# Designing a minibinder against CheW

The target was the bacterial chemotaxis protein CheW.

Target sequence: MCPTSSDADANPPNGTPPSPKHTKEDNTMTTITQPTETTTATEMNTDKYLVFQIGNETYGVPLLQVQEIRTYTPATRVPNAPDYVLGVINLRGNIIAVIDARTRFGLPPLPDEESTVVVVAQVNDKTFGLRLDSVSDVMDIPLEQVQPTPPIASEATQRFLNGMVQVGERVVILLNLREIFDIDALSQLAA

Starting binder: DEEEDDDDEEYYRKLLRVLYAFYKYYYERNGGGDDDDDEEAIAEYVEEYSKEFLEEYRRRKAA

The predicted pose of the binder on its target:
């Protein structure tokens, strides 16, 4: 018996917390008479992901982690920060670090005039900005189809990846924002 | 200005789609409604907000 992944296929269909559907499980959560297939018609355990470009590859992060999508503005440099930290910005009174995604992956950074988007994301109650090449889409990712990333790419960046999945004819590589932001290290620097 | 090329139009279309999907998700997650008035308000906000991105994109491209 599967715990919880049994929700109806409504629009939007996901079974994760922000879905309106998760609020209706208040009836008889563990009704044992279980049939199941009705619930297996649940949205398949999909989650919405923001999909974007870094270099020639397509990546995604859970939309739940995204707080804001804004135009890139130059960040205030921070002395002694790692080279992938562009600086800090003031977001409604909170100072957050902005990380250049290309540099974090060991790629040459784009000129400022070609970088148009910063995604503000929260992980472990910490908020950071991530400068990207561009945003591309919001997709429903079928989580059970996520596969491990093959080790043929760069070993240095493999820890930034939570897996990959093919959606249609495109491959989306799922990012581990906690590793990208290096929260333990950056919190120590910001302290 | 007919000098704008297809790249600008594609950029704006993708951006608008992404912003709408994100803002709607955020709005509903924070207890907002999803009736027709809410959908229209979301679309209007996103369309206006996306113009800031397009203006900045064009400004940088012209420089």
């Amino acid at each position: 018996m599967c715990p919880t992944s049994s929700d109806a296929d409504a629009n939007p269909p996901n079974g994760t917390p922000p879905s309106p559907k998760h609020t209706k499980e208040d009836n008889t959560m563990t009704t044992i008479t279980q049939p199941t297939e009705t619930t297996t018609a649940t949205e398949m355990n999909t989650d919405k992901y923001l999909v974007f470009q870094i270099g020639n590859e397509t990546y995604g992060v859970p939309l739940l982690q995204v707080q804001e999508i804004r135009t890139y503005t130059p960040a205030t440099r921070v002395p002694n920060a790692p080279d992938y930290v562009l600086g800090v910005i003031n977001l409604r009174g909170n100072i957050i670090a902005v990380i250049d995604a290309r540099t974090r992956f060991g790629l040459p950074p784009l000129p400022d005039e070609e970088s148009t988007v910063v995604v503000v994301a929260q992980v472990n109650d910490k908020t950071f900005g991530l400068r990207l090449d561009s945003v591309s889409d919001v997709m429903d990712i079928p989580l059970e189809q996520v596969q491990p990333t093959p080790p043929i790419a760069s070993e240095a960046t493999q820890r930034f990846l939570n897996g990959m999945v093919q959606v249609g004819e495109r491959v989306v590589i799922l990012l581990n924002l906690r590793e990208i932001f290096d929260i333990d290290a950056l919190s120590q620097l910001a302290a | 200005d007919e000098e704008e090329d297809d790249d600008d139009e594609e950029y704006y279309r993708k951006l608008l789609r992404v912003l709408y999907a994100f803002y709607k998700y955020y709005y509903e997650r924070n207890g907002g409604g999803d009736d027709d008035d809410d959908e229209e308000a979301i679309a209007e906000y996103v369309e206006e907000y996306s113009k800031e991105f397009l203006e900045e994109y064009r400004r940088r491209k012209a420089a």

Every structure and outcome described here was predicted by computation, and none was measured in an experiment.

## The two binder helices

The first mutant carried Y57R in the binder's helix 2, where the tyrosine made no lasting contact with CheW. Once this swap was made, the binder was predicted to bind more tightly, and it became the incumbent, the best design so far and the parent of subsequent mutants. R57 made no lasting contact either, so the contacts did not explain the gain.

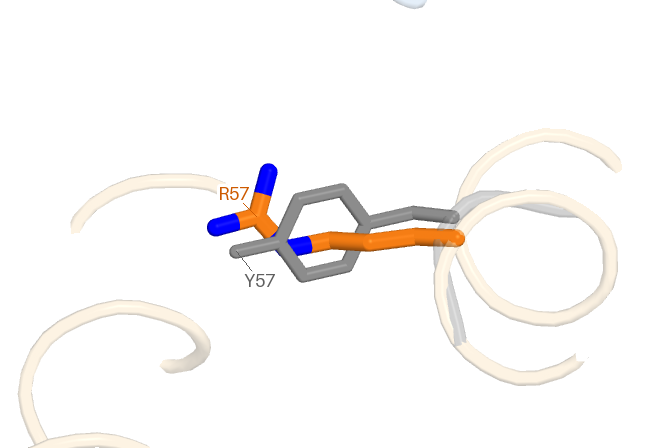
Y57R is shown with the old side chain gray and the new one orange; target residues, blue in other close-ups, are too distant to appear. These views use one predicted model apiece and draw its polar contacts as dashes; a bond that most other predictions lack is treated as absent in the text.

The next mutant combined R29H, F53L and R60L. Binder R29 had grazed target L64, F53 had rested on target I69, R70, T71 and V117, and R60 had lain against target E113. The modelled interface bound far worse, and the incumbent stayed. The mutant could not be placed reliably on CheW, so its contacts were unknown and no single swap could be blamed.

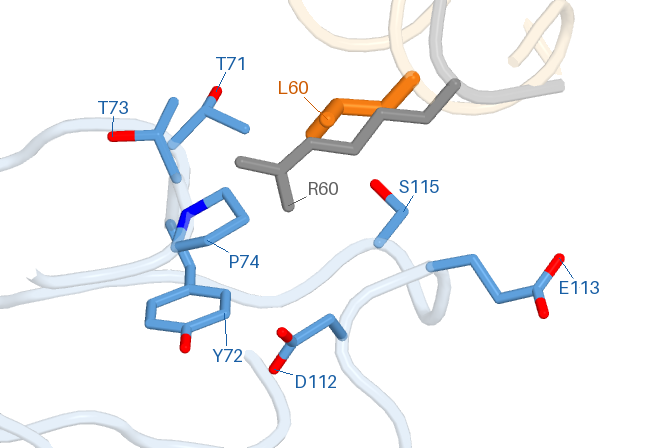
R60L is shown near target T71, Y72, D112 and E113.

The binder was then altered by R17H, V18L and E52M. Its R17 had formed a salt bridge with target D137 and a hydrogen bond to the backbone of target S136, V18 had covered target V135 to D137, and E52 had brushed target P12. The predicted grip loosened greatly, and the swaps were dropped. No trustworthy pose emerged. Histidine, shorter and mostly uncharged, may have lost the salt bridge, or leucine may have crowded the target strand.

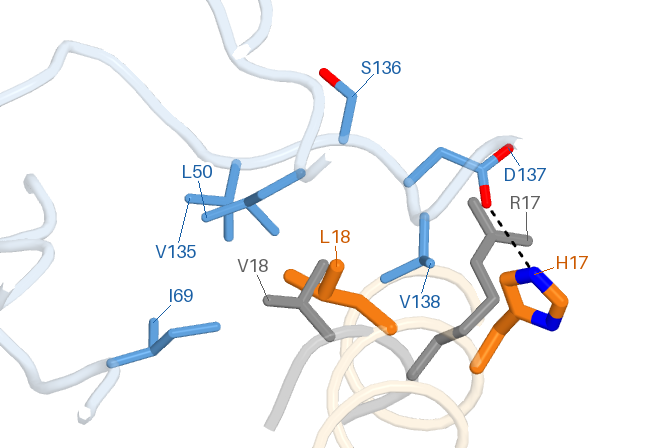
V18L and R17H are shown beside target V135 to V138.

Y26Q replaced a helix 1 tyrosine that leaned on target P17. Predicted affinity was higher than the incumbent's, and the swap was kept. The binder shifted, its Q26 hydrogen-bonded to the backbone of target Q67, and its R57 reached target S115. A flexible amide probably suited the exposed backbone, although the repositioning may also have contributed.

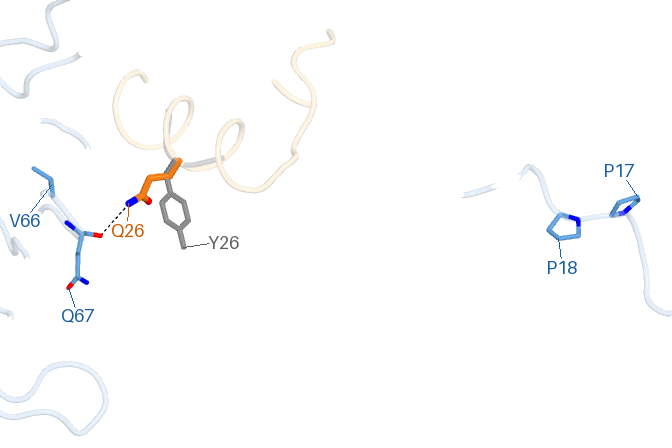
Y26Q is shown with target P17, P18, V66 and Q67.

## Helix 2 and the target strand around T71

F53Y and R60K were tried together. Binder F53 had covered target I69, R70 and T71, while R60 had touched target E113 and hydrogen-bonded to the backbone of target D112. With both swaps in place, the binder was predicted to bind more loosely, and neither was retained. In a shifted pose, binder K60 hydrogen-bonded to target E113, E114 and S115, and binder Y11 met target S115 and S134. However, Y53 held only target T71, and binder Y49 lost its hydrogen bond to the backbone of target I69. The new contacts apparently could not repay the losses along the strand.

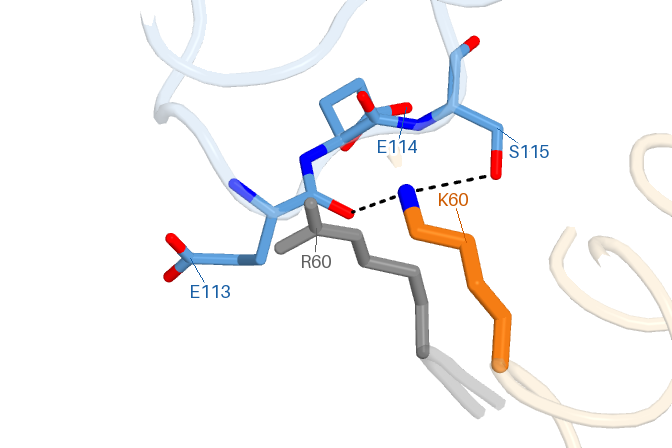
R60K is shown with target E113, E114 and S115.

F53H alone changed the same ring over target I69, R70 and T71. For this mutant, the computed interface bound far worse, so phenylalanine remained. The binder moved, and H53 touched and hydrogen-bonded to target T71 but left the rest of the patch. A smaller, polar ring was probably a poor cover for the hydrophobic side chain of target I69.

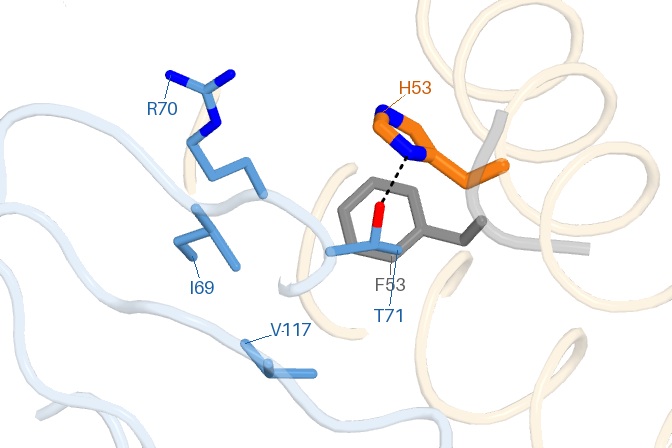
F53H is shown with target I69, R70, T71 and V117.

## The target strands at V135 and I69

The binder next received K14R, L15M and D38E. Its K14 had only skimmed target V135 and S136, L15 had skimmed target V135, and D38 had no steady partner. The predicted grip tightened, and all three swaps entered the incumbent. R14 hydrogen-bonded to the backbone of target V135 and lay against target S136, while M15 settled onto target V135. The pose shifted, parting binder V18, Q26 and R57 from target S136, Q67 and S115, respectively. The reach of arginine and methionine plausibly improved the fit, but no swap was tested alone.

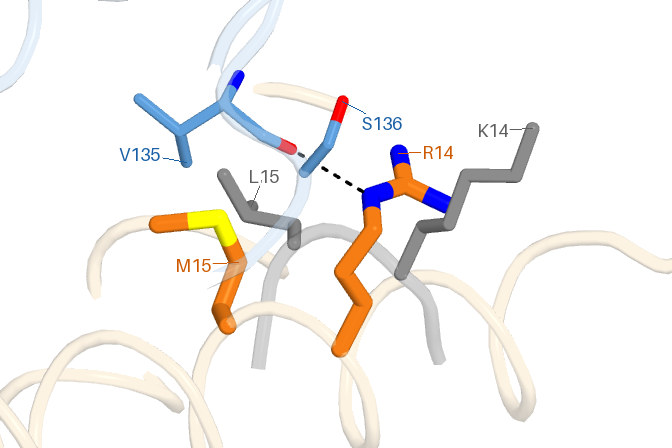
K14R and L15M are shown with target V135 and S136.

Another mutant combined R14M, A21G and Y49K. Binder R14 and Y49 had hydrogen-bonded to the target backbone at V135 and I69, respectively, and A21 had sat against target V138. Predicted affinity fell far below that of the incumbent, which stood. No dependable pose was found. Methionine cannot donate arginine's hydrogen bond, glycine destabilizes helices and lysine lacks tyrosine's ring, so any of the three might have been responsible.

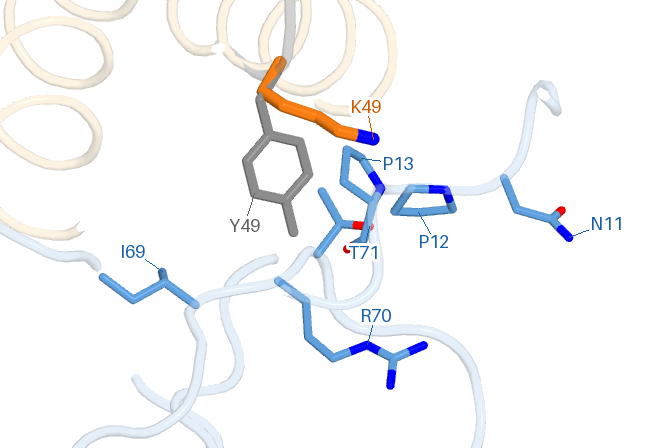
Y49K is overlaid on the incumbent's pose near target N11 to P13 and I69 to T71.

L19W, I42F and Y45T followed. Binder L19 had touched target I69, I42 had touched target P18, and Y45 had lain along target T16 to P18. Once these swaps were introduced, the binder was expected to bind much more loosely, and they were discarded. W19 still met target I69, but F42 and T45 had no steady partners. In the altered pose, binder R60 gained a bond to the backbone of target E114, while binder Y23, Y27 and Y49 lost their holds on target P17, P20 and I69. The bulky tryptophan may have displaced the helices, though its effect was not isolated.

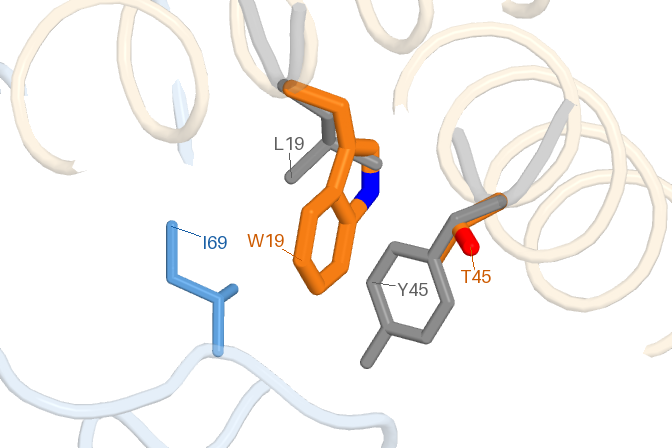
Y45T and L19W are shown with target I69.

## Along helix 2

D36E lengthened an acidic binder side chain that had no regular contact with CheW. The modelled interface bound about the same, and the incumbent was unchanged. E36 also found no partner, which probably explained why so conservative a swap mattered little.

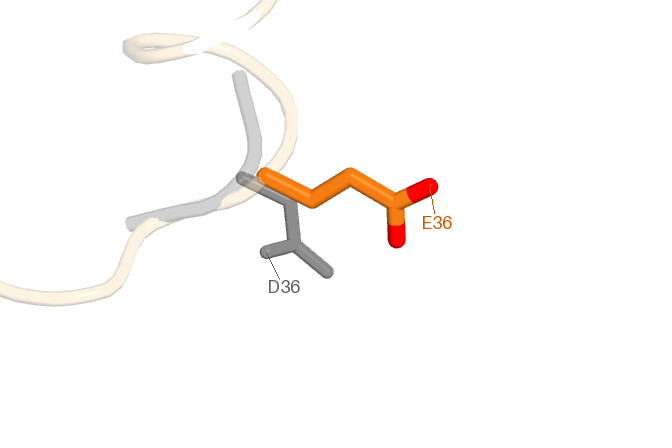
D36E is shown with no target residue close enough to draw.

The binder was altered by E38P, A41E and F53Y. Its E38 had lacked a steady contact, A41 had brushed target P18, and F53 had covered target I69 to T71 and V117. The predicted grip weakened sharply, and the mutant was set aside. P38 and E41 held nothing, and Y53 moved to target S115. The displaced binder also lost its R17 bond to the backbone of target S136 and its Y23 and Y27 contacts with target P17 and P20. Tyrosine at 53 had again left target I69, suggesting that its hydroxyl fitted poorly, although proline could also have distorted the helix.

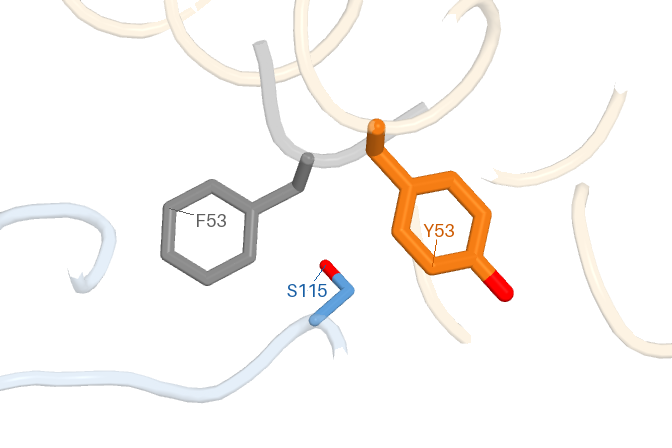
F53Y is shown with target S115.

## The target surface from L63 to T71

Y25L replaced a helix 1 ring that lay against target K48, L63 and L64. Predicted affinity was similar to the incumbent's, and tyrosine stayed. The pose shifted, and L25 gave up target K48 but kept both leucines. Hydrophobic contact with these leucines therefore seemed sufficient here.

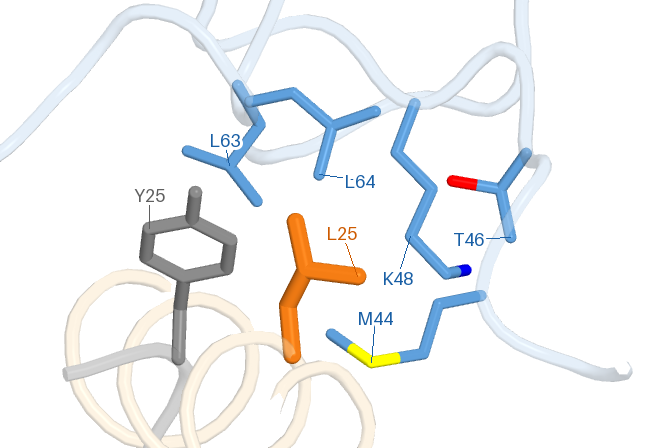
Y25L is shown with target K48, L63 and L64.

L19Q and F22W were paired next. Binder L19 had touched target I69, and F22 had nestled among target L63 and V66 to I69. With these swaps, the binder was predicted to bind far more loosely, and both were rejected. Q19 hydrogen-bonded to the backbone of target I69, and W22 kept the old contacts except target E68. The binder shifted, bringing its Y11 onto target S115 to V117 but pulling its Y23, Y27 and R29 off target P17, P20 and L64. Added polarity, added bulk or both probably upset a snug hydrophobic fit.

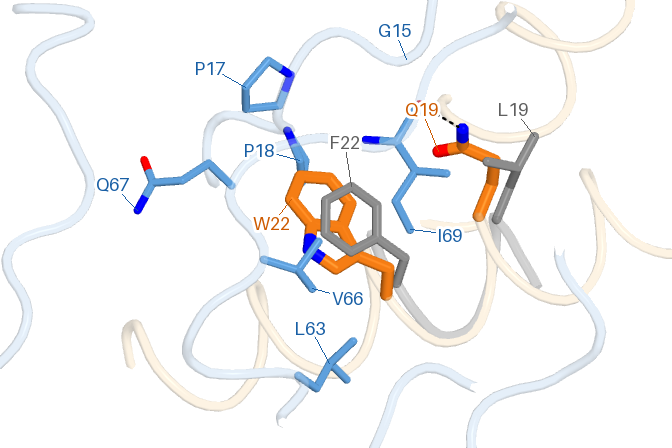
F22W and L19Q are shown with target L63, V66, Q67 and I69.

F53L was then tested alone, replacing the ring over target I69 to T71 and V117. The computed interface bound worse, and the incumbent held. L53 reached only target T71; binder R57 gained target S115, while binder Y23 and Y45 left target P17. Hydrophobicity alone appeared insufficient, since leucine, like histidine and tyrosine, failed to span the patch.

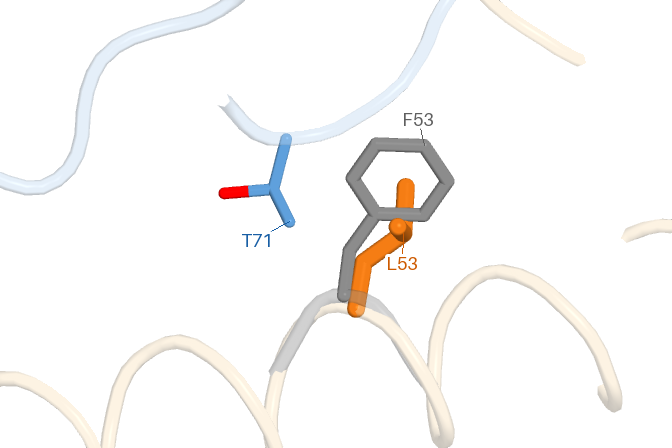
F53L is shown with target T71.

## The target's proline-rich loop and the interface rim

The binder was changed by Y23E, at a tyrosine resting on target P17. Its predicted grip stayed much as it was, and the swap was not carried forward. E23 had no stable partner, and in the shifted pose binder Y27 left target P20 and binder Y45 left target P17 and P18. These loop contacts thus seemed to contribute little.

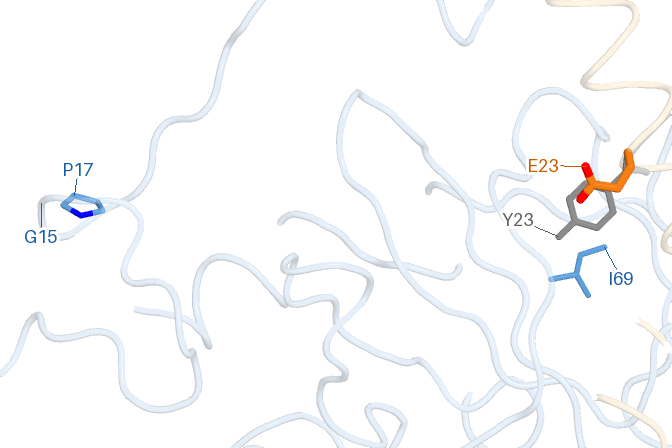
Y23E is shown with target G15, P17 and I69.

A21T enlarged the helix 1 alanine that faced target V138. Predicted affinity was close to that of the incumbent, which kept its alanine. T21 touched the same valine, and binder Q26 regained its bond to the backbone of target Q67. The site apparently had room for threonine, and the restored bond brought no evident benefit.

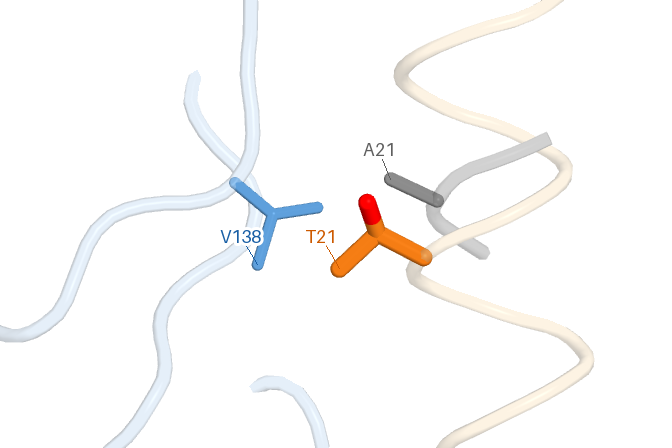
A21T is shown with target V138.

E2P and E44R replaced glutamates in the binder's opening loop and helix 2, neither in steady contact with CheW. Once they were swapped, the binder was predicted to bind more tightly, and this mutant became the incumbent. Neither new residue engaged the target, so contacts offered no explanation. Reducing the binder's negative charge may have eased repulsion from the acidic target.

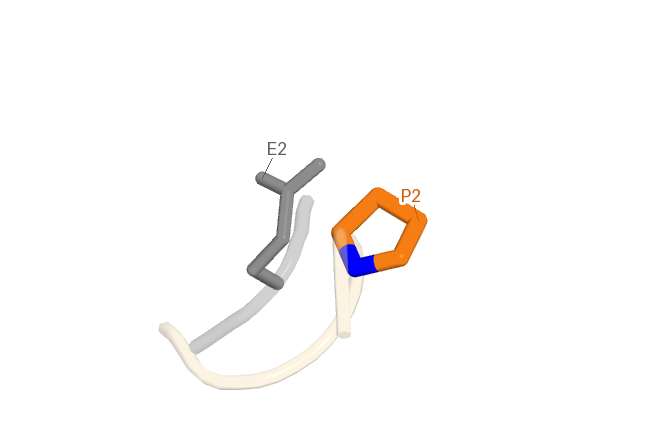
E2P is shown with no target residue within drawing distance.

N30A shortened a helix 1 residue that lay against target P20. For this mutant, the modelled interface bound about as before, and asparagine remained. A30 still touched the proline, suggesting that the amide was dispensable.

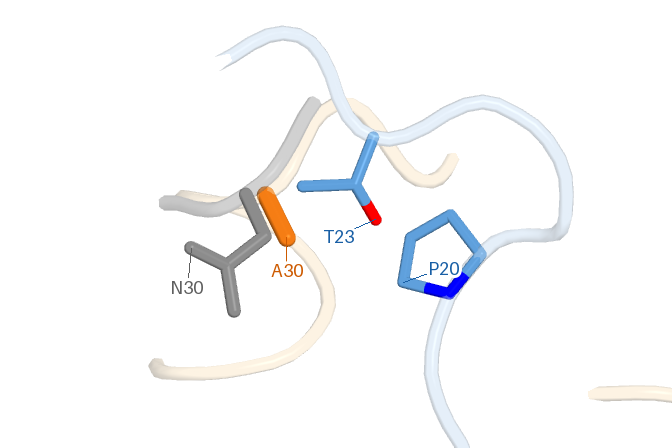
N30A is shown with target P20 and T23.

## The whole interface

The best design carried E2P, K14R, L15M, Y26Q, D38E, E44R and Y57R. It was predicted to bind far better than the starting binder, and its interface was modelled with confidence.

Final binder: DPEEDDDDEEYYRRMLRVLYAFYKYQYERNGGGDDDDEEEAIARYVEEYSKEFLEERRRRKAA

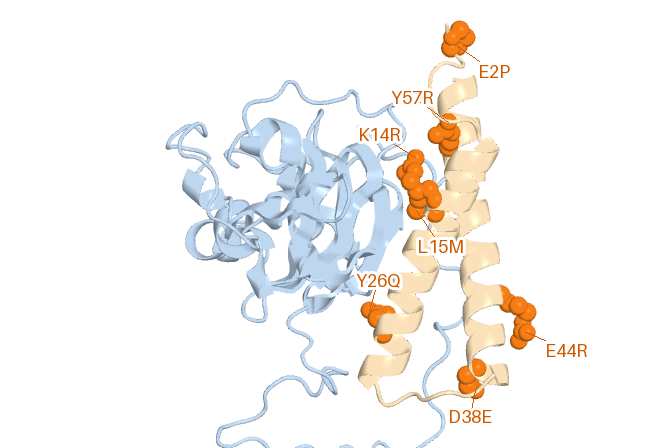
The final complex is shown with CheW pale blue, the binder pale orange and the side chains that differ from the start as orange spheres.

The predictions favored a binder that covered the target from L63 to T71 with well-fitted hydrophobic side chains. The clearest requirement was binder F53, where leucine and histidine each did harm and both mutants containing tyrosine fared poorly. Binder L19 and F22, along with the backbone hydrogen bond made by Y49, also appeared important, though they were changed only in combinations.

Along target V135 to V138, the predictions favored long hydrogen-bond donors at binder R14 and R17, the latter pairing with target D137, and nonpolar packing from binder M15, V18 and A21. This evidence also came mostly from grouped swaps. Glutamine was preferred to tyrosine at binder position 26, and arginine at 57 and the E2P and E44R pair helped without clear contacts.

Binder positions 21, 23, 25, 30 and 36 each tolerated the single swap tried. The predictions argued against adding bulk or polarity around target I69, and against trading its hydrophobic cover for new hydrogen bonds or loop contacts.